How does a nanobody hold on to a helical surface that mixes negative charge with grease? On this face of FliS, a flagellar biosynthetic protein from Polynucleobacter, acids such as E24, E31, D35, E116 and D123 lie among the hydrophobic L28, F34, Y115 and V119. Covering the greasy parts tends to strip water from the acids, which then need new polar partners.

The target: MNKAALKYADGNNLTSVMAADARELIVLIHERIFDHLTTAKKALENDQMPADSFVKASDLIIKGLLGCLDYKKGKEIAENLSVIYLWSIQELISARAERSADKVQDVINTLTPLYEAWVEISDRV

The starting nanobody: EVQLVESGGGLVQAGGSLGLSCSASGLSIRDYSMGWYRQAPGKQREFVARIFTGGSTIYADTVKGRFTISRDNAKNTVYLQMNSLKPEDTAVYYCSSRSYSASRYWGQGTLVTVSS

Computed backbone of the complex, before any changes:
Amino acid sequence: MNKAALKYADGNNLTSVMAADARELIVLIHERIFDHLTTAKKALENDQMPADSFVKASDLIIKGLLGCLDYKKGKEIAENLSVIYLWSIQELISARAERSADKVQDVINTLTPLYEAWVEISDRV
Amino acid sequence: EVQLVESGGGLVQAGGSLGLSCSASGLSIRDYSMGWYRQAPGKQREFVARIFTGGSTIYADTVKGRFTISRDNAKNTVYLQMNSLKPEDTAVYYCSSRSYSASRYWGQGTLVTVSS
Repeated sequence: MNKAALKYADGNNLTSVMAADARELIVLIHERIFDHLTTAKKALENDQMPADSFVKASDLIIKGLLGCLDYKKGKEIAENLSVIYLWSIQELISARAERSADKVQDVINTLTPLYEAWVEISDRV
Repeated sequence: EVQLVESGGGLVQAGGSLGLSCSASGLSIRDYSMGWYRQAPGKQREFVARIFTGGSTIYADTVKGRFTISRDNAKNTVYLQMNSLKPEDTAVYYCSSRSYSASRYWGQGTLVTVSS
């Protein structure tokens, strides 16, 4: 498993980080989440249930972001991030149960400033 | 050499509309995440909108519902349609490209002034 996402929380990233630094991988993970959320929102607006998109978005948040936070070294930053990501998962569960495109958009809106903060940090390299 | 050239800036009355363009050379925007940022006098540059390679878009909360980012890969051009403009939208607007390999390019900017 590539844990390059831990770089921003830990600085102690795994030697298996592929062709991109940890900051770039975290940015890419968020972009994939936005792709799945956009697909889910469009499907809901067309009265379809996009179960696959919800699963893929949630998996990326859980495994790609939450599962890679280092609470020991990242302490307050990791805790703050986990609150936002956990809220996002709960809101997506609600969006799926209620078939609510608006709640999917709320997650997109919440994650947007976090994504841009990651882009800003990545650009400072 | 990669170049991003913004155009379409100018003076507009509050409530008005303005369309910005960003023409790219030296790269194919098809392969890049393209974004618009803005910097008002005395403030830090802030995110406005982004369009991903797959066509998904995200927006800053302050412009959502008023601005629309789009791209035309055949013309190698990114657009920002700005509607219902407010004086606080006054800024230099920058086009940016970003690849997954951390290559990031910026344009020189185009000034948008919204008068009350």

Numbering runs sequentially along each chain, with no antibody scheme. At the start, the binder's F52 and I58 cover the target's F34 and Y115, while its R50, R98 and R104 pair with acids. Every change is to the binder, and each mutant is built on and compared with the working design, the best so far. All structures and outcomes are model predictions, so experiments might tell another story.

## Mutant 1: three arginines and a ring

The changes are R50A, F52Y, R98K and R104L, and the predicted hold on the target is far looser. The model finds no reliable placement for the binder. R50A and R104L remove the charges that paired with the target's E116 and D123, a plausible cost, though no single change can be blamed.

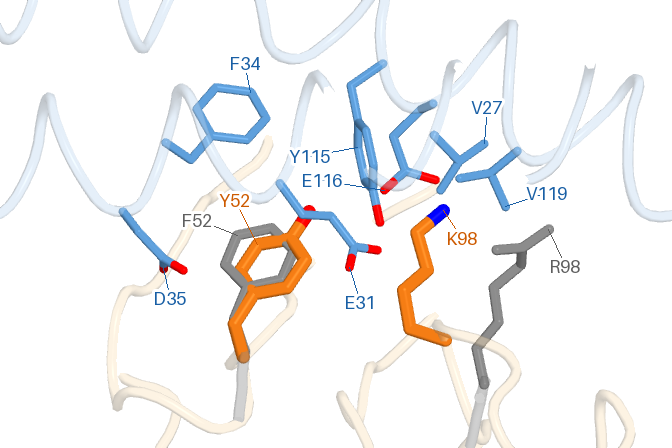
F52Y and R98K overlaid on the earlier pose near the target's E31, F34 and Y115, with old side chains gray, new ones orange and target residues blue. Each close-up shows one of several predicted models, with close polar atoms joined by dashes; a bond that most other predictions lack is treated as absent in the text.

## Mutant 2: position 100

Y100L, in CDR3, makes for a better predicted binder. Tyrosine and leucine both rest against the target's L28. Leucine is a natural partner for another leucine, but the contacts alone don't explain the gain. Y100L joins the working design.

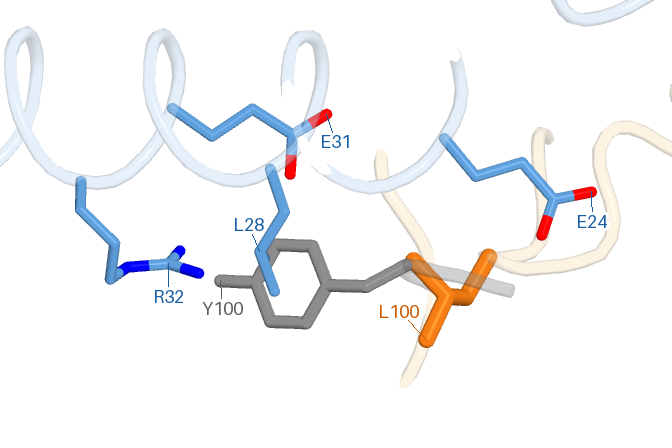
Y100L with the target's E24, L28, E31 and R32.

## Mutant 3: a CDR1 serine

S33G renders the binder far less potent in the prediction. The serine only grazes the target's E31 and Y115, yet with glycine no dependable pose emerges. Such light contact hardly accounts for that; perhaps serine helps keep the loop in shape.

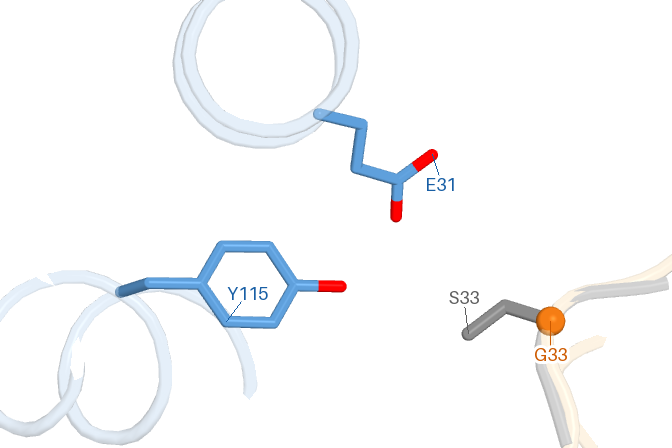
S33G overlaid on the earlier pose, beside the target's E31 and Y115.

## Mutant 4: position 50 and CDR3

With R50F, L100Y, S101D and A102N, the modelled hold is much looser. The complex can no longer be placed with confidence. Phenylalanine cannot replace the salt bridge from R50 to the target's E116, and D101 may bring negative charge near the target's E24. Either could contribute.

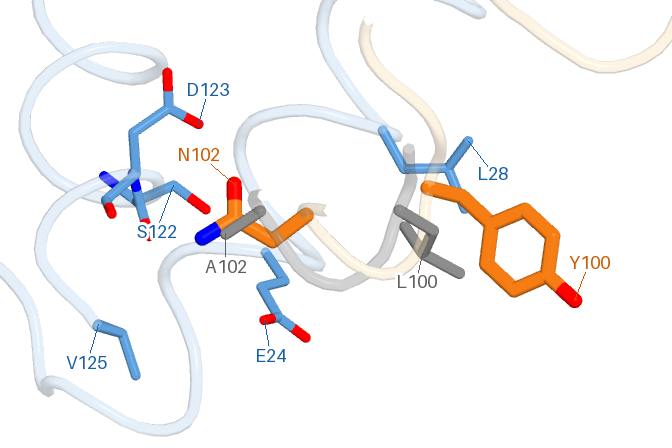
A102N and L100Y overlaid on the earlier pose, near the target's E24, L28 and D123.

## Mutant 5: moving positive charge

Together, T53R, T57Q, R98I and S101K make for a worse predicted binder. R53 gains a salt bridge to the target's E31, while Q57 and K101 remain peripheral. I98 keeps arginine's contact with the target's V119 but loses its bonds to S122 and D123, and the binder's K64 leaves N109. The new charge pair apparently cannot offset the rest.

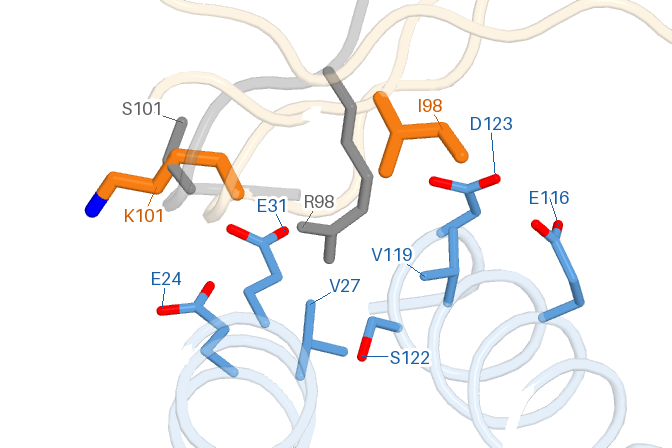
R98I and S101K with the target's E24, V119, S122 and D123.

## Mutant 6: across the CDRs

S33K, R50K, I58A and R98L are predicted to leave the binder far less potent. No trustworthy pose results. Alanine is probably too short to cover the target's F34, T112 and Y115 as I58 does, and leucine cannot pair with D123, but these effects are not separated.

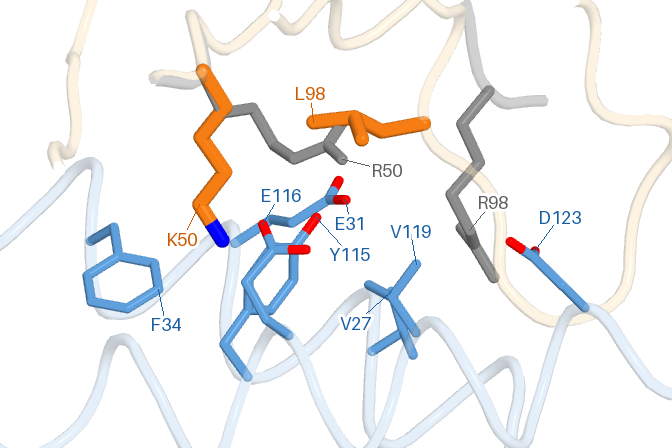
R98L and R50K overlaid on the earlier pose, near the target's Y115, E116, V119 and D123.

## Mutant 7: position 101

The change is S101A, and the predicted hold is neither tighter nor looser. Serine just brushes the target's E24 and alanine makes no lasting contact, so the hydroxyl seems to add little. The working design keeps serine.

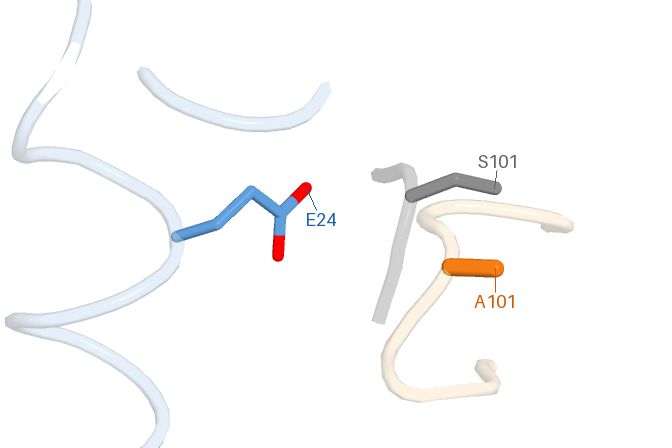
S101A beside the target's E24.

## Mutant 8: position 56

S56G, in CDR2, makes for a far better predicted binder. Serine hydrogen-bonds to the target's D35 and leans on T38. With glycine, the backbone of the binder's G54, G55 and G56 bonds to D35, and T53 bonds to the target's R32, although F47 loses touch with T112.

Backbone NH groups are good partners for a carboxylate, and glycine's small size and flexibility probably let the loop curl around this one. S56G is carried forward.

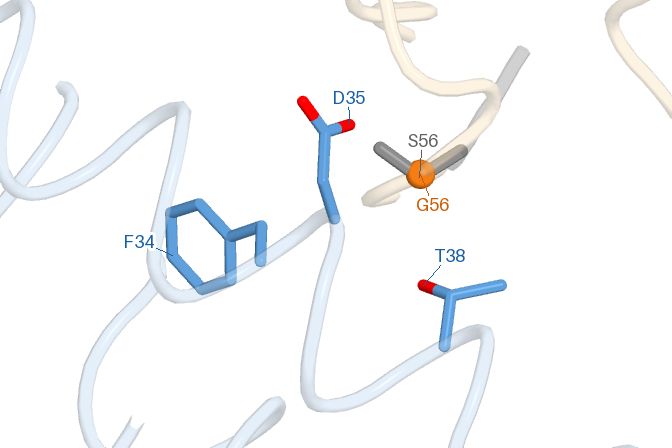
S56G with the target's F34, D35 and T38.

## Mutant 9: position 99

S99A leaves the binder's predicted potency about the same. Neither residue at this CDR3 position stays in contact with the target, which fits the outcome. The change is not kept.

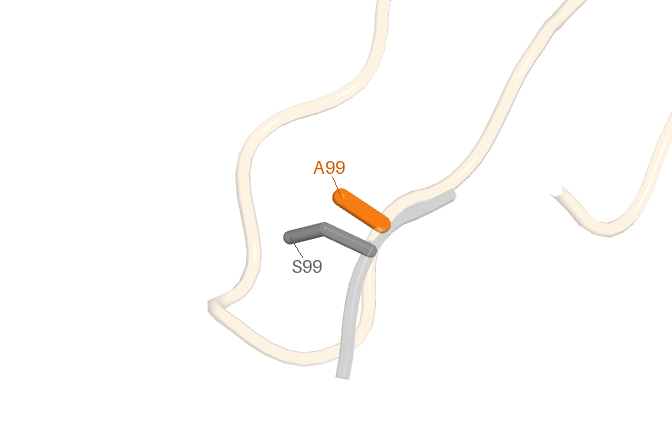
S99A, with no target residue close enough to be drawn.

## Mutant 10: CDR2 and CDR3 together

The changes are G56S, S101F, A102S and R104S, and the computed hold is far looser. With serine back at 56, the loop's backbone bonds to the target's D35 vanish, as does the bond from T53 to R32. F101 only skims the target's E24, S102 makes no stable contact, and S104 swaps a salt bridge to D123 for a hydrogen bond. Given mutant 8, G56S is the likeliest culprit.

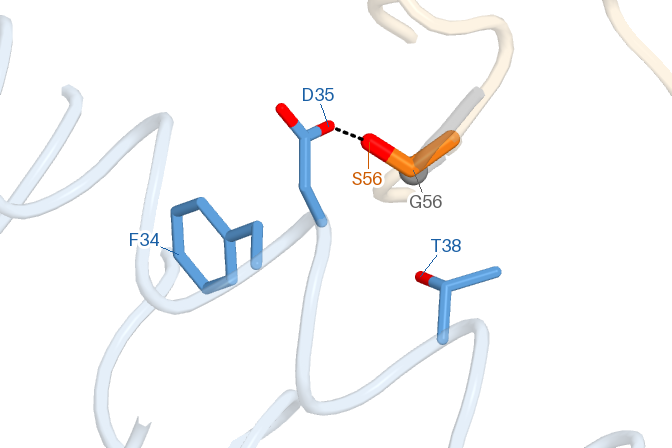
G56S with the target's F34, D35 and T38.

## Mutant 11: position 55

Against the target, G55A makes for an essentially unchanged binder in the model. Alanine loses glycine's backbone bond to the target's D35 and sits loosely by D35 and T38. The neighbouring bonds persist, which may be enough. The working design keeps glycine.

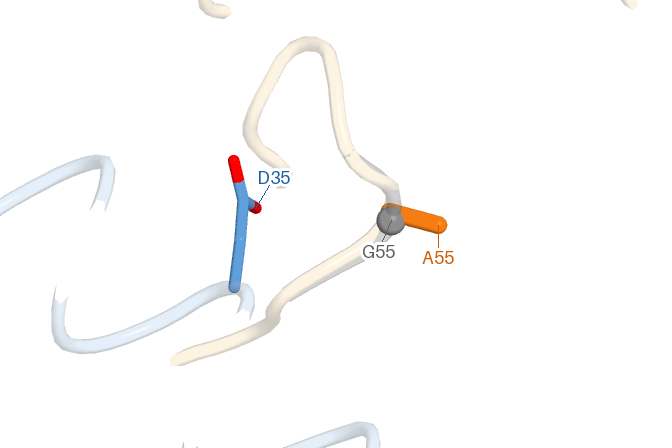
G55A beside the target's D35.

## Mutant 12: position 52

F52M renders the binder neither more nor less potent, by prediction. Methionine lies against the target's E31, F34 and Y115 just as phenylalanine does, suggesting that hydrophobic bulk matters more than an aromatic ring. F52 stays.

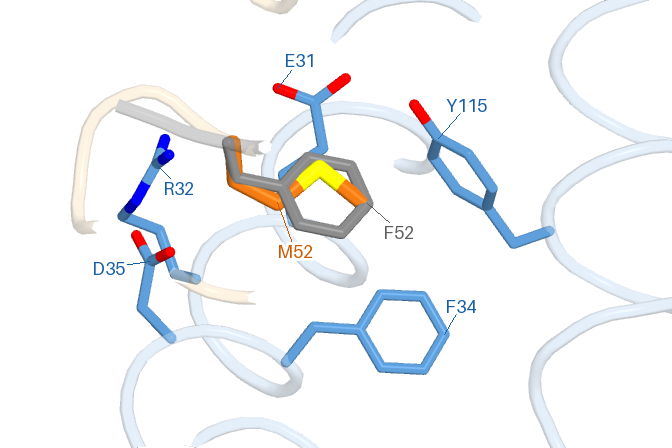
F52M among the target's E31, F34 and Y115.

## Mutant 13: CDR2 and position 104

With F52H, G55P, T57Q and R104N, the expected hold is far looser. The model cannot settle on a pose. Histidine brings polarity to the target's F34 and Y115, while proline stiffens the loop and has no backbone NH to offer D35. Both are suspects, but neither is isolated.

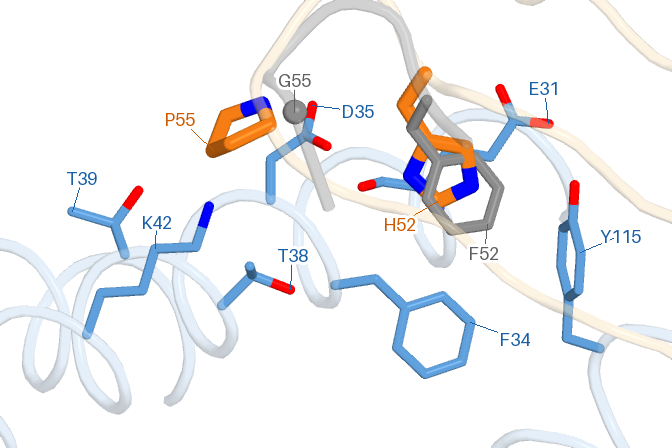
F52H and G55P near the target's F34, D35, T38 and Y115.

## Mutant 14: along CDR3

L100Y, S101G, A102S and R104T make for a better predicted binder. Where leucine met the target's L28, tyrosine now spreads over E24, L25 and L28. G101 bonds to E24 through its backbone, S102 lies lightly beside that acid, and T104 replaces the salt bridge to D123 with a hydrogen bond.

Leucine beat tyrosine in mutant 2, so the best residue at 100 may depend on its neighbours. Glycine might let the loop lie closer, but the credit belongs to the set, and all four changes enter the working design.

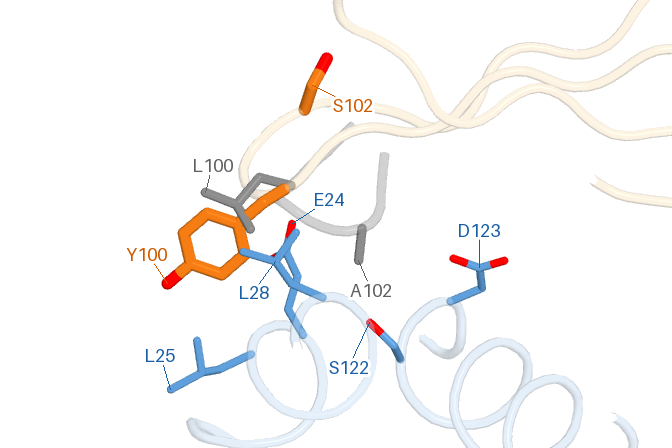
L100Y and A102S with the target's E24, L25, L28 and D123.

## Mutant 15: position 56 again

G56S alone renders the binder far less potent in the model. Serine bonds to the target's D35 and touches T38, but the binder's G54 and G55 lose their backbone bonds to D35, and T57 loses one to T38. This supports the idea that glycine at 56 organizes the whole loop's contact.

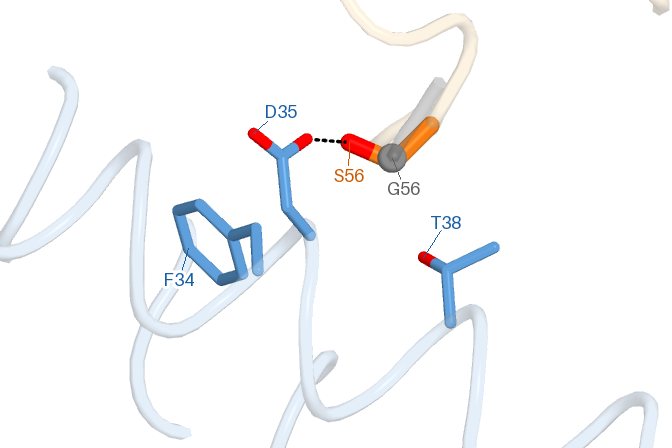
G56S beside the target's F34, D35 and T38.

## Mutant 16: position 53

The change is T53V, and the predicted hold stays about the same. Valine has threonine's shape without the hydroxyl, so the hydrogen bond to the target's R32 gives way to faint contact with R32 and D35. That bond appears dispensable, though the working design retains T53.

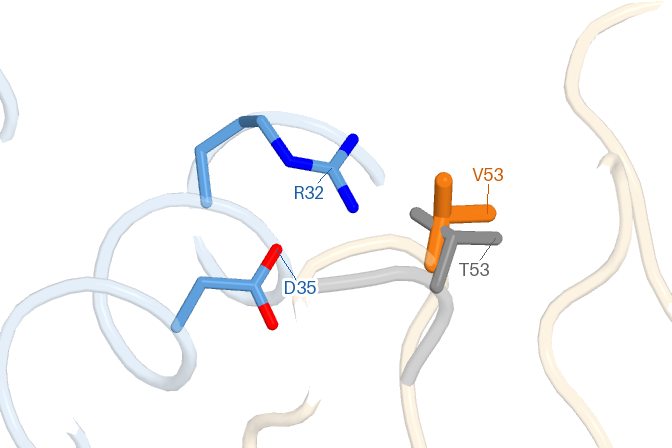
T53V with the target's R32 and D35.

## Mutant 17: position 33

S33Y makes for a far worse predicted binder. Tyrosine presses against the target's E31 and D35 and hydrogen-bonds to D35, but the whole pose shifts. The binder's Y37 and R50 lose their bonds to E116, turning to V119 and E31 respectively, and F47 replaces F52 against Y115. The ring seems too large for the original fit.

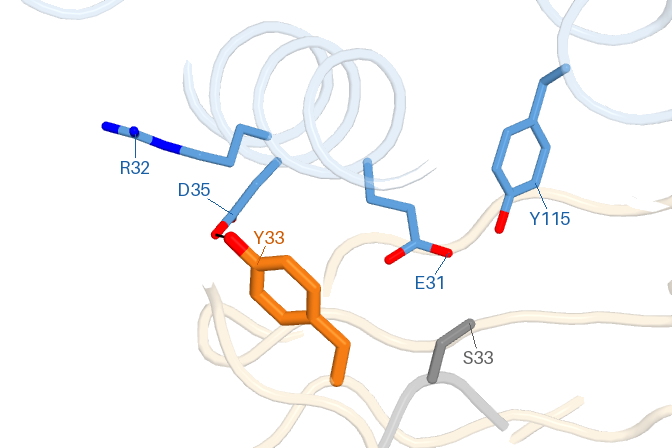
S33Y with the target's E31, R32, D35 and Y115.

## Mutant 18: position 50

R50H leaves predicted potency roughly where it was. Histidine still lies against the target's Y115 and trades the salt bridge to E116 for a hydrogen bond, while the binder's K64 slips off N109. A full positive charge seems optional here. R50 stays.

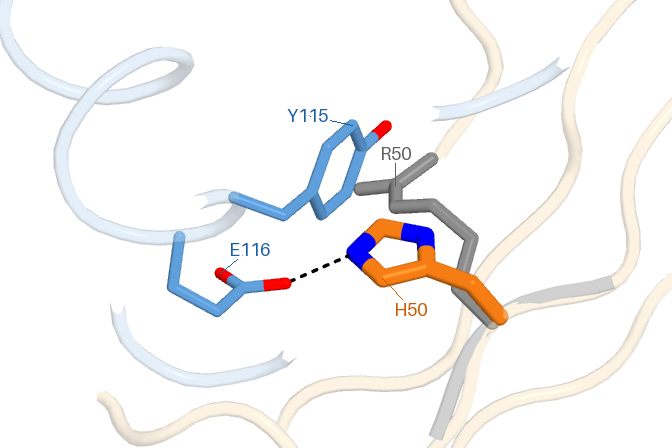
R50H with the target's Y115 and E116.

## What this target wants

The best design is mutant 14, which differs from the start by S56G, S101G, A102S and R104T. It is predicted to bind far better, with a confidently modelled interface.

Its sequence: EVQLVESGGGLVQAGGSLGLSCSASGLSIRDYSMGWYRQAPGKQREFVARIFTGGGTIYADTVKGRFTISRDNAKNTVYLQMNSLKPEDTAVYYCSSRSYGSSTYWGQGTLVTVSS

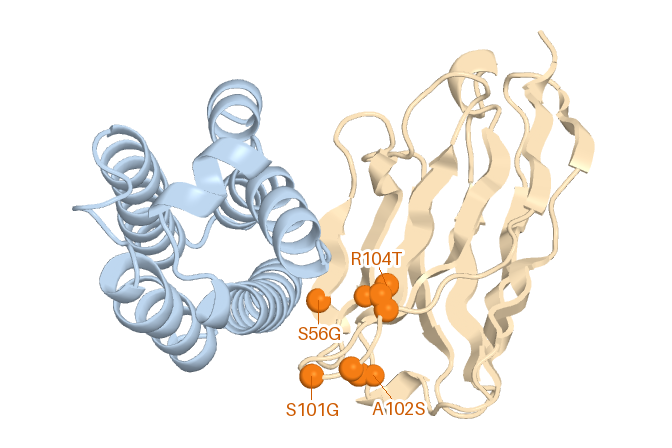
The final complex, with the target pale blue, the binder pale orange and side chains that differ from the start as orange spheres.

Above all, the predictions favor glycine at binder position 56, letting the CDR2 backbone cradle the target's D35. Beside it, they favor hydrophobic cover for the target's F34 and Y115, from phenylalanine or methionine at 52 along with I58. The target's E116 is met by the binder's Y37 and a hydrogen-bond donor at 50, either arginine or histidine.

In CDR3, the favored arrangement keeps R98 across the target's V119 and D123, and combines Y100, G101, S102 and T104 to engage E24, L25, L28 and D123. Binder positions 53, 55 and 99 tolerate the modest substitutions tried alone.

The predictions argue against serine at 56, and against shrinking S33 to glycine or enlarging it to tyrosine. Replacing R98 or placing proline at 55 also looks risky, though both were tried only alongside other changes. Acidic as this surface is, the modelled gains come with closer packing and backbone hydrogen bonds, and none involves adding positive charge.